# Antibody substitutions at the surface of a KTSC domain

The target is a KTSC domain-containing protein from Methanoculleus: MQRTAVTSAVIESIGYDRGSRALEIAFVDGWVVQYYQVPSTVYQDLVETMPPDPYFYGMIEGQYPSSPVKEAYR

The starting binder is an antibody Fv: VH: EVQLQESGPSLVKPSQTLSLTCSVTGDSVTSRIWSWIRKFPGNKLEYMGYIFSSGFTYYHPSLKSRISITRDTSKNQYYLQLNSVTTEDTATYYCASSKGDVWGAGTTVTVSS VL: DIVLTQSPATLSVTPGDSVSLSCRASQSVSTNLHWYQQKSHESPRLLIKYASTLESGIPSRFSGSGSGTDFTLSINSVETEDFGMYFCQQAFTSPVTFGGGTKLEIK

The site combines target helices bearing Asp45, Glu48, Pro54, Tyr55 and Met59 with loops bearing Thr7 to Ala9 and Thr49 to Pro51. The heavy chain mainly faces the helices, and the light chain the loops. Numbering is sequential along each chain, with no antibody numbering scheme.

Every structure here is computed rather than measured, as is every verdict on whether binding rises, falls or holds. Each mutant is built on the running best and compared with it.

## CDR-H2 and the light-chain loops

Had the binder carried heavy-chain p.Ser54Arg/p.Tyr58Trp and light-chain p.Thr31Ser, would it hold the target more firmly?

Prediction: No, less firmly. In CDR-H2, Ser54 hydrogen-bonds to target Asp45 and Tyr58 rests on target Pro54, while Thr31 in CDR-L1 only grazes target Thr7. The bulkier heavy-chain replacements may fit poorly, but the mutant has no reliable pose to confirm this.

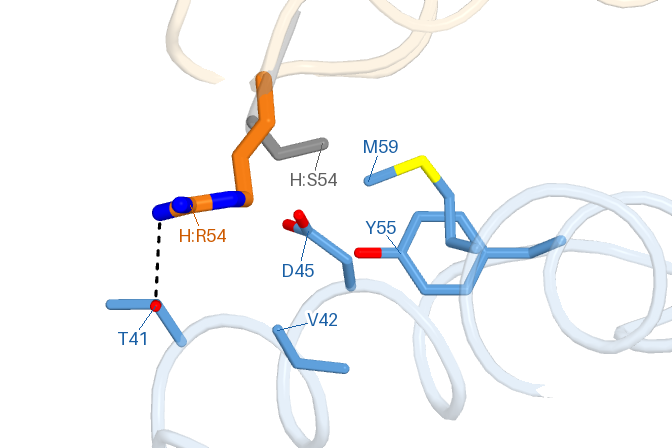
Heavy-chain p.Ser54Arg near target Asp45 and Tyr55, with the old side chain gray, the new one orange and target residues blue. Each close-up shows one of several predicted models, with close polar atoms joined by dashes; some don't hold up in repeat predictions, and the text doesn't count them.

Does light-chain p.Asn32Leu/p.Ser94Asp outperform the running best?

Prediction: No, it underperforms by far. Asn32 in CDR-L1 hydrogen-bonds to the backbone of target Thr7, which a leucine side chain cannot do. Aspartate adds charge in CDR-L3, where Ser94 skims target Pro51 and Pro54. Either could hurt, and the mutant's placement is uncertain.

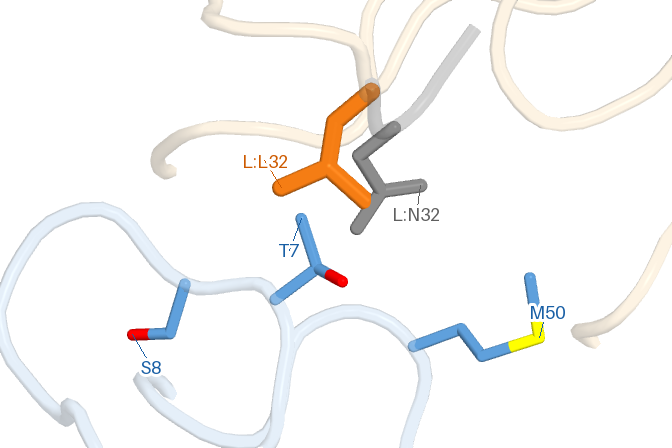
Light-chain p.Asn32Leu near target Thr7, Ser8 and Met50.

Is heavy-chain p.Ile33Val/p.Ser54Thr with light-chain p.Phe92Tyr bad news for binding?

Prediction: Neither good nor bad. Val33 in CDR-H1 keeps target Glu48 but loses Thr49. Thr54 retains the bonds to target Asp45 and adds packing on Thr41 and Val42 and a hydrogen bond to Tyr55. Tyr92 in CDR-L3 lies along target Thr7 to Ala9, as phenylalanine does. Gains and losses may cancel, and the starting design stays.

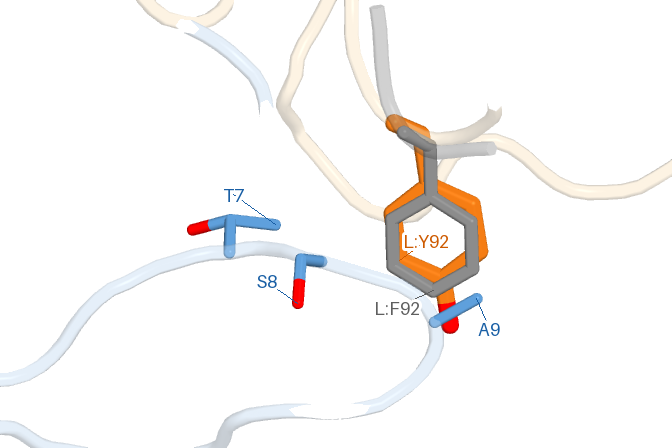
Light-chain p.Phe92Tyr beside target Thr7, Ser8 and Ala9.

Does heavy-chain p.Phe56Asp with light-chain p.Asn32Leu/p.Phe92Leu weaken binding?

Prediction: Yes, greatly. Phe56 in CDR-H2 covers target Tyr55, Gly58 and Met59, a largely nonpolar patch that probably suits aspartate poorly. The leucines remove an amide and a ring beside target Thr7. No dependable pose emerges, and the blame cannot be divided.

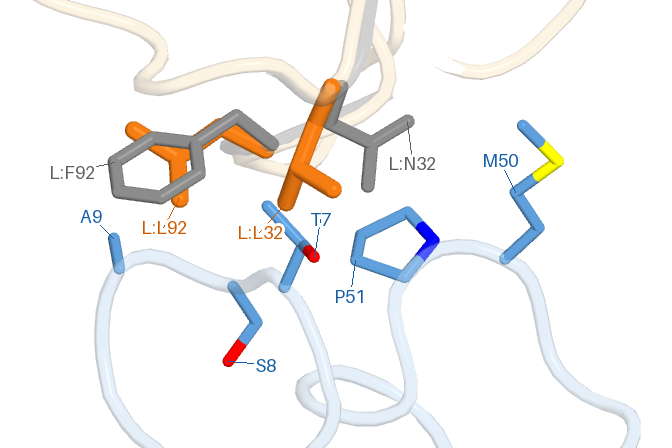
Light-chain p.Asn32Leu/p.Phe92Leu near target Thr7 to Ala9 and Met50, with the mutant laid onto the earlier design's pose.

Does heavy-chain p.Ile33Leu with light-chain p.Ser30Thr/p.Phe92Leu bring stronger binding?

Prediction: No, binding weakens. Ile33 sits against target Glu48 and Thr49, Ser30 in CDR-L1 brushes target Thr7, and Phe92 spans target Thr7 to Ala9. Leucine preserves hydrophobicity but changes shape, which may matter, although the new contacts are unresolved.

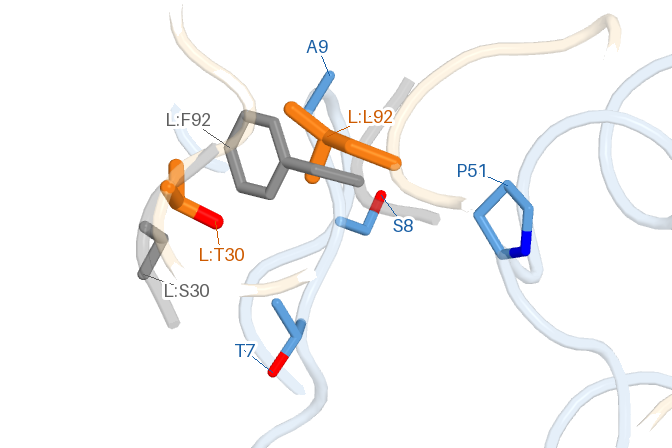
Light-chain p.Ser30Thr/p.Phe92Leu near target Thr7, Ser8 and Ala9.

Would dropping heavy-chain p.Phe56Met with light-chain p.Ser30Arg from the panel mean missing a better binder?

Prediction: No, binding declines. Flexible methionine may cover target Tyr55, Gly58 and Met59 less well than a flat ring. Arginine arrives at the same time beside target Thr7, however, and no trustworthy pose separates their effects.

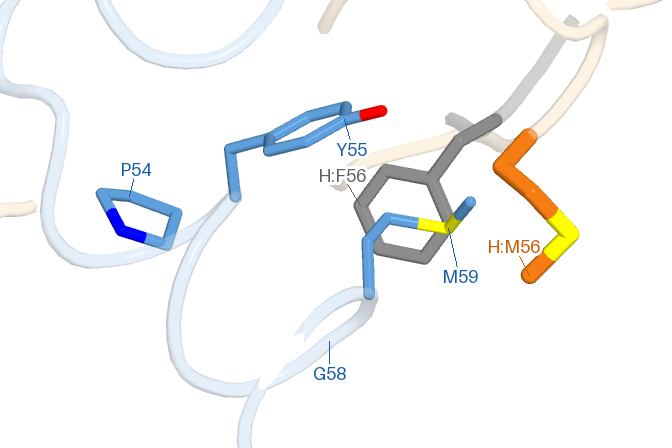
Heavy-chain p.Phe56Met near target Tyr55, Gly58 and Met59.

## Around target Met50 and the Thr7 loop

With heavy-chain p.Ser98Asn and light-chain p.His34Gln/p.Thr93Asp, would the binder hold on more firmly?

Prediction: Yes, more firmly. Ser98 in CDR-H3 hardly reaches the target, whereas the longer Asn98 hydrogen-bonds to the backbone of target Met50. Gln34 in CDR-L1 packs on that methionine, as histidine does. Asp93 in CDR-L3 turns a glancing contact with target Ala9 into packing, though it approaches the like-charged target Asp53. The new contacts plausibly outweigh that repulsion and some lost packing by light-chain Asn32. All three substitutions enter the running best.

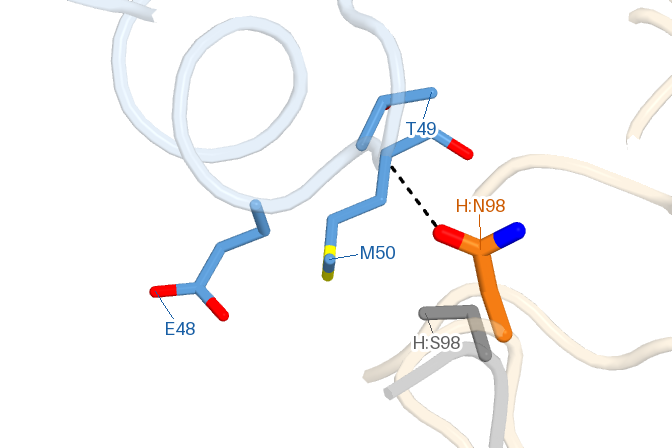
Heavy-chain p.Ser98Asn beside target Glu48, Thr49 and Met50.

Is it correct that light-chain p.Asn32Gly/p.Phe92Trp/p.Ser94Gly outperforms the running best?

Prediction: No, it underperforms. Gly32 gives up the hydrogen bonds to target Thr7, and Gly94 loses a faint contact with target Pro51 and Pro54. Trp92 preserves the phenylalanine's contacts, and light-chain Tyr50 now meets target Thr7, so the glycines are the likelier cause.

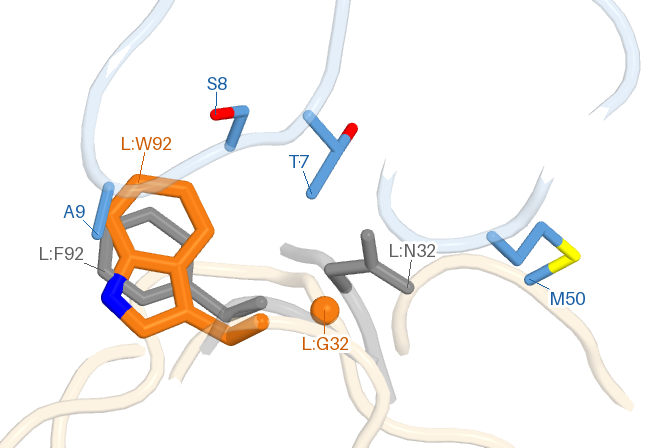
Light-chain p.Asn32Gly/p.Phe92Trp near target Thr7 to Ala9 and Met50.

Is heavy-chain p.Ser54Thr/p.Asn98Ala with light-chain p.Phe92Tyr bad news for the binder?

Prediction: No, it is about neutral. Ser54 is only loosely engaged in the running best, while Thr54 bonds to target Asp45 and Tyr55. Tyr92 adds a bond to the backbone of target Ser8. Against this, Ala98 loses the bond to target Met50, and heavy-chain Lys99 loses its salt bridge to target Glu48. The exchange appears even, and nothing is carried forward.

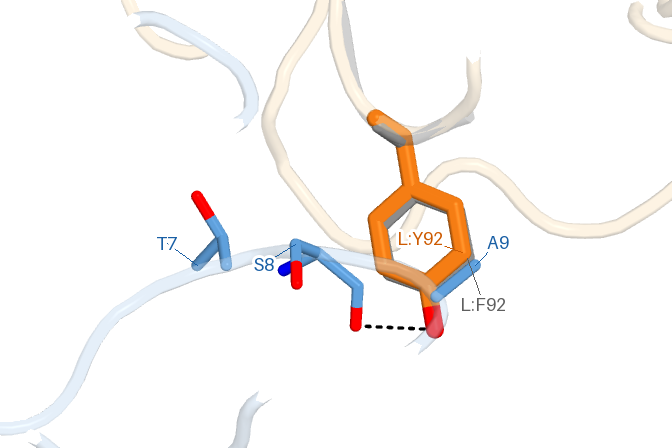
Light-chain p.Phe92Tyr alongside target Thr7, Ser8 and Ala9.

## The aromatic contacts of CDR-H2 and CDR-L3

Does heavy-chain p.Phe52Leu/p.Phe56Gln with light-chain p.Phe92Asp weaken binding?

Prediction: Yes, severely. Phe52 lies against target Thr49 and Tyr55, Phe56 against target Gly58 and Met59, and Phe92 along the target's Thr7 loop. Replacing these rings with smaller or polar groups probably strips packing from both ends of the site, though the mutant cannot be placed with confidence.

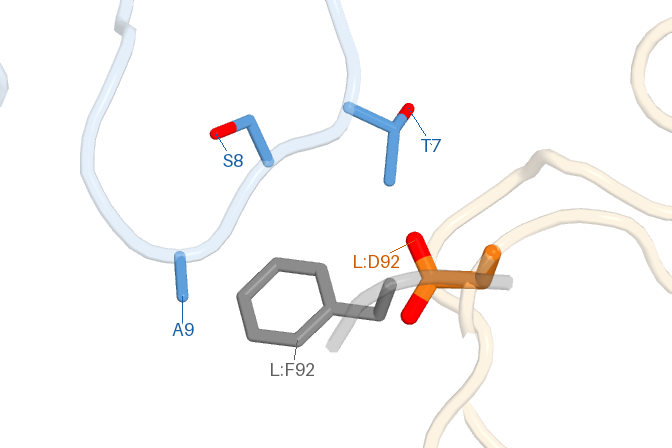
Light-chain p.Phe92Asp near target Thr7, Ser8 and Ala9.

Does heavy-chain p.Phe52Val with light-chain p.Phe92Ser produce stronger binding?

Prediction: No, binding weakens. Val52 touches target Asp45 and Tyr55 but no longer Thr49. Ser92 only skims the target loop, losing both the packing and the backbone hydrogen bond to Ala9. Heavy-chain Asn98 also loses its bond to target Met50. A side chain may thus help hold backbone contacts in place.

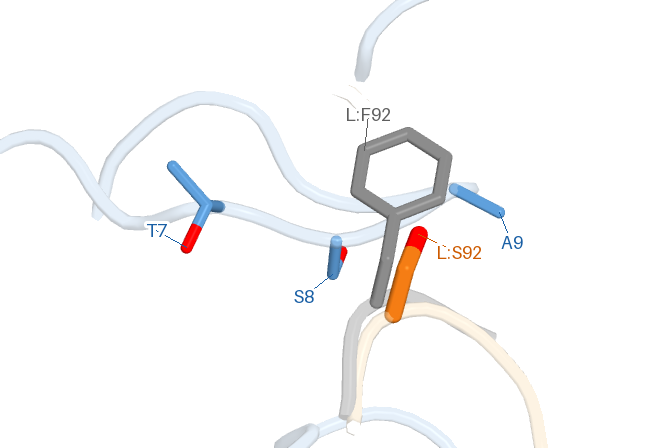
Light-chain p.Phe92Ser near target Thr7, Ser8 and Ala9.

Would leaving out heavy-chain p.Ser54Thr/p.Thr57Ile with light-chain p.Ala91Gly mean missing a better binder?

Prediction: Yes, it binds far better. Thr54 replaces loose contacts with hydrogen bonds to target Asp45 and Tyr55 and packing on Thr41, Val42 and Asp45. Position 57 in CDR-H2 makes no steady contact before or after. Gly91 in CDR-L3 relinquishes packing on target Met50, which light-chain Asn32 picks up, while heavy-chain Asn98 loses its bond there.

Threonine offers both a hydroxyl and a methyl, but it also appears in two neutral mutants, so it cannot take sole credit. Glycine may let the loops settle around the methionine. All three substitutions are carried forward.

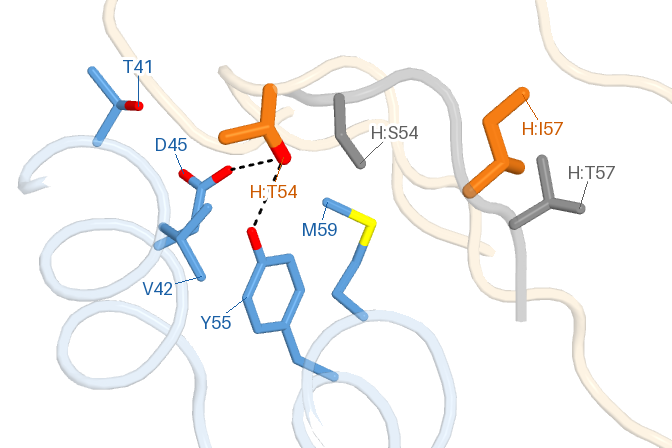
Heavy-chain p.Ser54Thr/p.Thr57Ile with target Thr41, Val42, Asp45 and Tyr55.

## Beside target Thr7, Met50 and the prolines

Had the binder carried heavy-chain p.Tyr58Val and light-chain p.Ser30Trp/p.Ser94Arg, would its grip be firmer?

Prediction: No, far less firm. Valine removes the ring resting on target Pro54. Large side chains also replace serines that just reach target Thr7 and the Pro51 and Pro54 pair. Lost packing or crowding could be responsible, but the pose is too uncertain to tell.

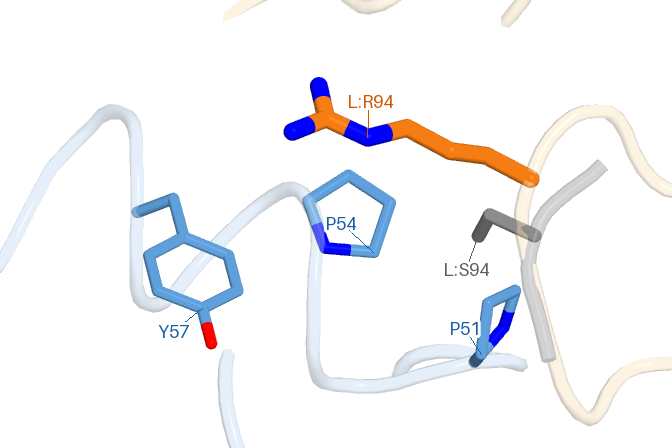
Light-chain p.Ser94Arg near target Pro51, Pro54 and Tyr57.

Does heavy-chain p.Asp101Glu with light-chain p.Ser30Arg outperform the running best?

Prediction: Yes, it does. Arg30 packs against target Thr7, which serine only brushes, and light-chain Asn32 trades a hydrogen bond to that threonine for packing. Position 101 in CDR-H3 has no steady target contact with either acid. Arginine's reach may help, but its earlier pairing with heavy-chain p.Phe56Met fares worse, so context seems to matter. Both substitutions join the running best.

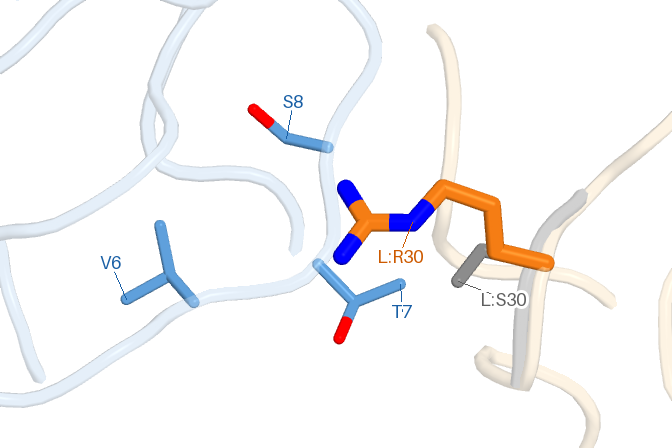
Light-chain p.Ser30Arg beside target Val6, Thr7 and Ser8.

Is light-chain p.Gly91Ser/p.Asp93Glu/p.Ser94Glu bad news for binding?

Prediction: Yes, very bad news. Ser91 gains packing on target Met50 as light-chain Asn32 loses it, and Glu93 loosens from target Ala9. Glu94 packs on target Pro51 and Pro54, but brings negative charge to a region containing target Asp53. Heavy-chain Thr54 also loses packing on target Asp45. The new contacts apparently fail to repay these disturbances.

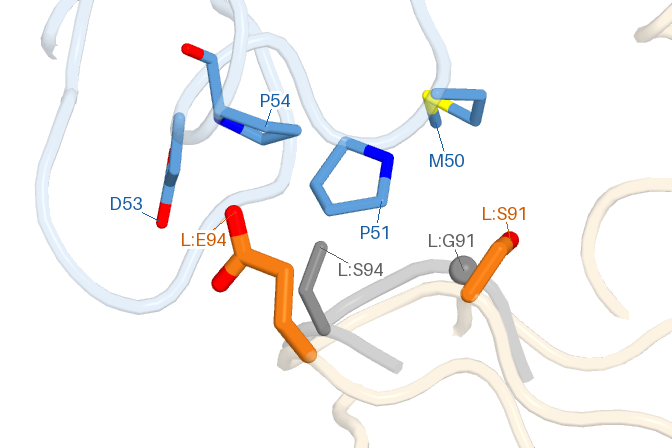
Light-chain p.Gly91Ser/p.Ser94Glu near target Met50, Pro51, Asp53 and Pro54.

Does light-chain p.Tyr50Arg/p.Ser94Gly weaken binding?

Prediction: Yes, sharply. Tyr50 in CDR-L2 packs on target Met50, a favorable pairing of ring and sulfur-bearing side chain, whereas Arg50 finds no steady partner. Gly94 loses its slight contact with the target prolines. The ring is the more visible loss, but glycine could also loosen CDR-L3.

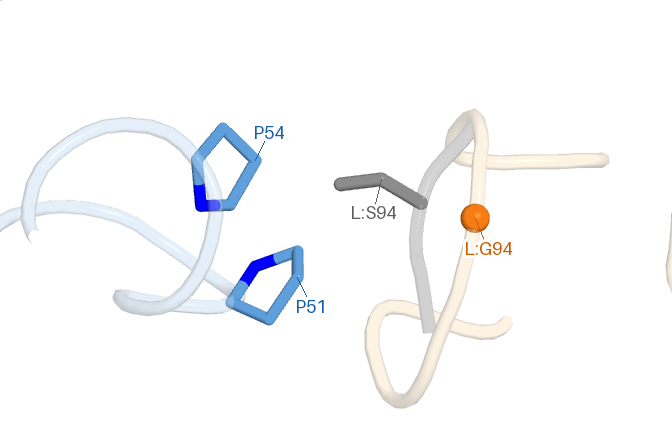
Light-chain p.Ser94Gly near target Pro51 and Pro54.

Does heavy-chain p.Ser53Phe with light-chain p.Gly91Arg/p.Phe92Trp bring stronger binding?

Prediction: No, binding weakens greatly. Phenylalanine removes the CDR-H2 hydroxyl that bonds to target Asp45, and arginine adds bulk and charge beside target Met50. Trp92 keeps its loop contacts in an earlier mutant, making the other two stronger suspects, though no credible pose is available here.

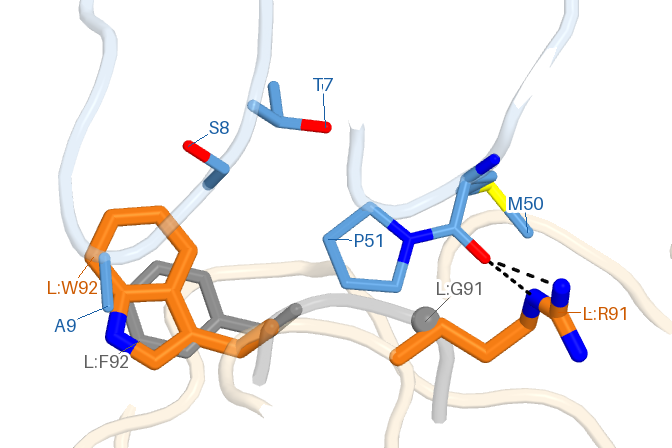
Light-chain p.Gly91Arg/p.Phe92Trp near target Thr7 to Ala9, Met50 and Pro51.

## The whole interface

The best design overall has a confidently modelled interface and is predicted to bind far better than the start: VH: EVQLQESGPSLVKPSQTLSLTCSVTGDSVTSRIWSWIRKFPGNKLEYMGYIFSTGFIYYHPSLKSRISITRDTSKNQYYLQLNSVTTEDTATYYCASNKGEVWGAGTTVTVSS VL: DIVLTQSPATLSVTPGDSVSLSCRASQSVRTNLQWYQQKSHESPRLLIKYASTLESGIPSRFSGSGSGTDFTLSINSVETEDFGMYFCQQGFDSPVTFGGGTKLEIK

It carries heavy-chain p.Ser54Thr/p.Thr57Ile/p.Ser98Asn/p.Asp101Glu and light-chain p.Ser30Arg/p.His34Gln/p.Ala91Gly/p.Thr93Asp. No substitution is tested alone, so individual roles remain inferences.

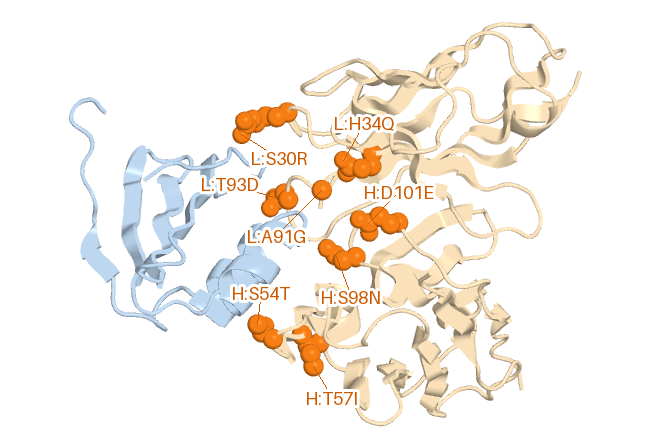
The final complex, with the target pale blue, the binder pale orange and side chains that differ from the start as orange spheres.

On the heavy chain, the predictions favor small hydroxyl side chains, Ser53 and Thr54, at target Asp45, and aromatic Phe52, Phe56 and Tyr58 across target Pro54, Tyr55 and Met59. Target Glu48 is met by packing from Ile33, a backbone-directed hydrogen bond from Asn98 and a salt bridge from Lys99.

On the light chain, they favor phenylalanine or tyrosine at 92 along target Thr7 to Ala9, with the Asn32 amide and Arg30 at target Thr7. Target Met50 is best served by Tyr50, Gln34 and Asn32 around it, with room left by Gly91.

The predictions argue against trading the aromatic rings for smaller or charged groups, removing the light-chain Asn32 amide, or adding bulk at heavy-chain 53 and light-chain 91. Light-chain Ser94 is also best left alone, since every mutant that replaces it is predicted to bind less well.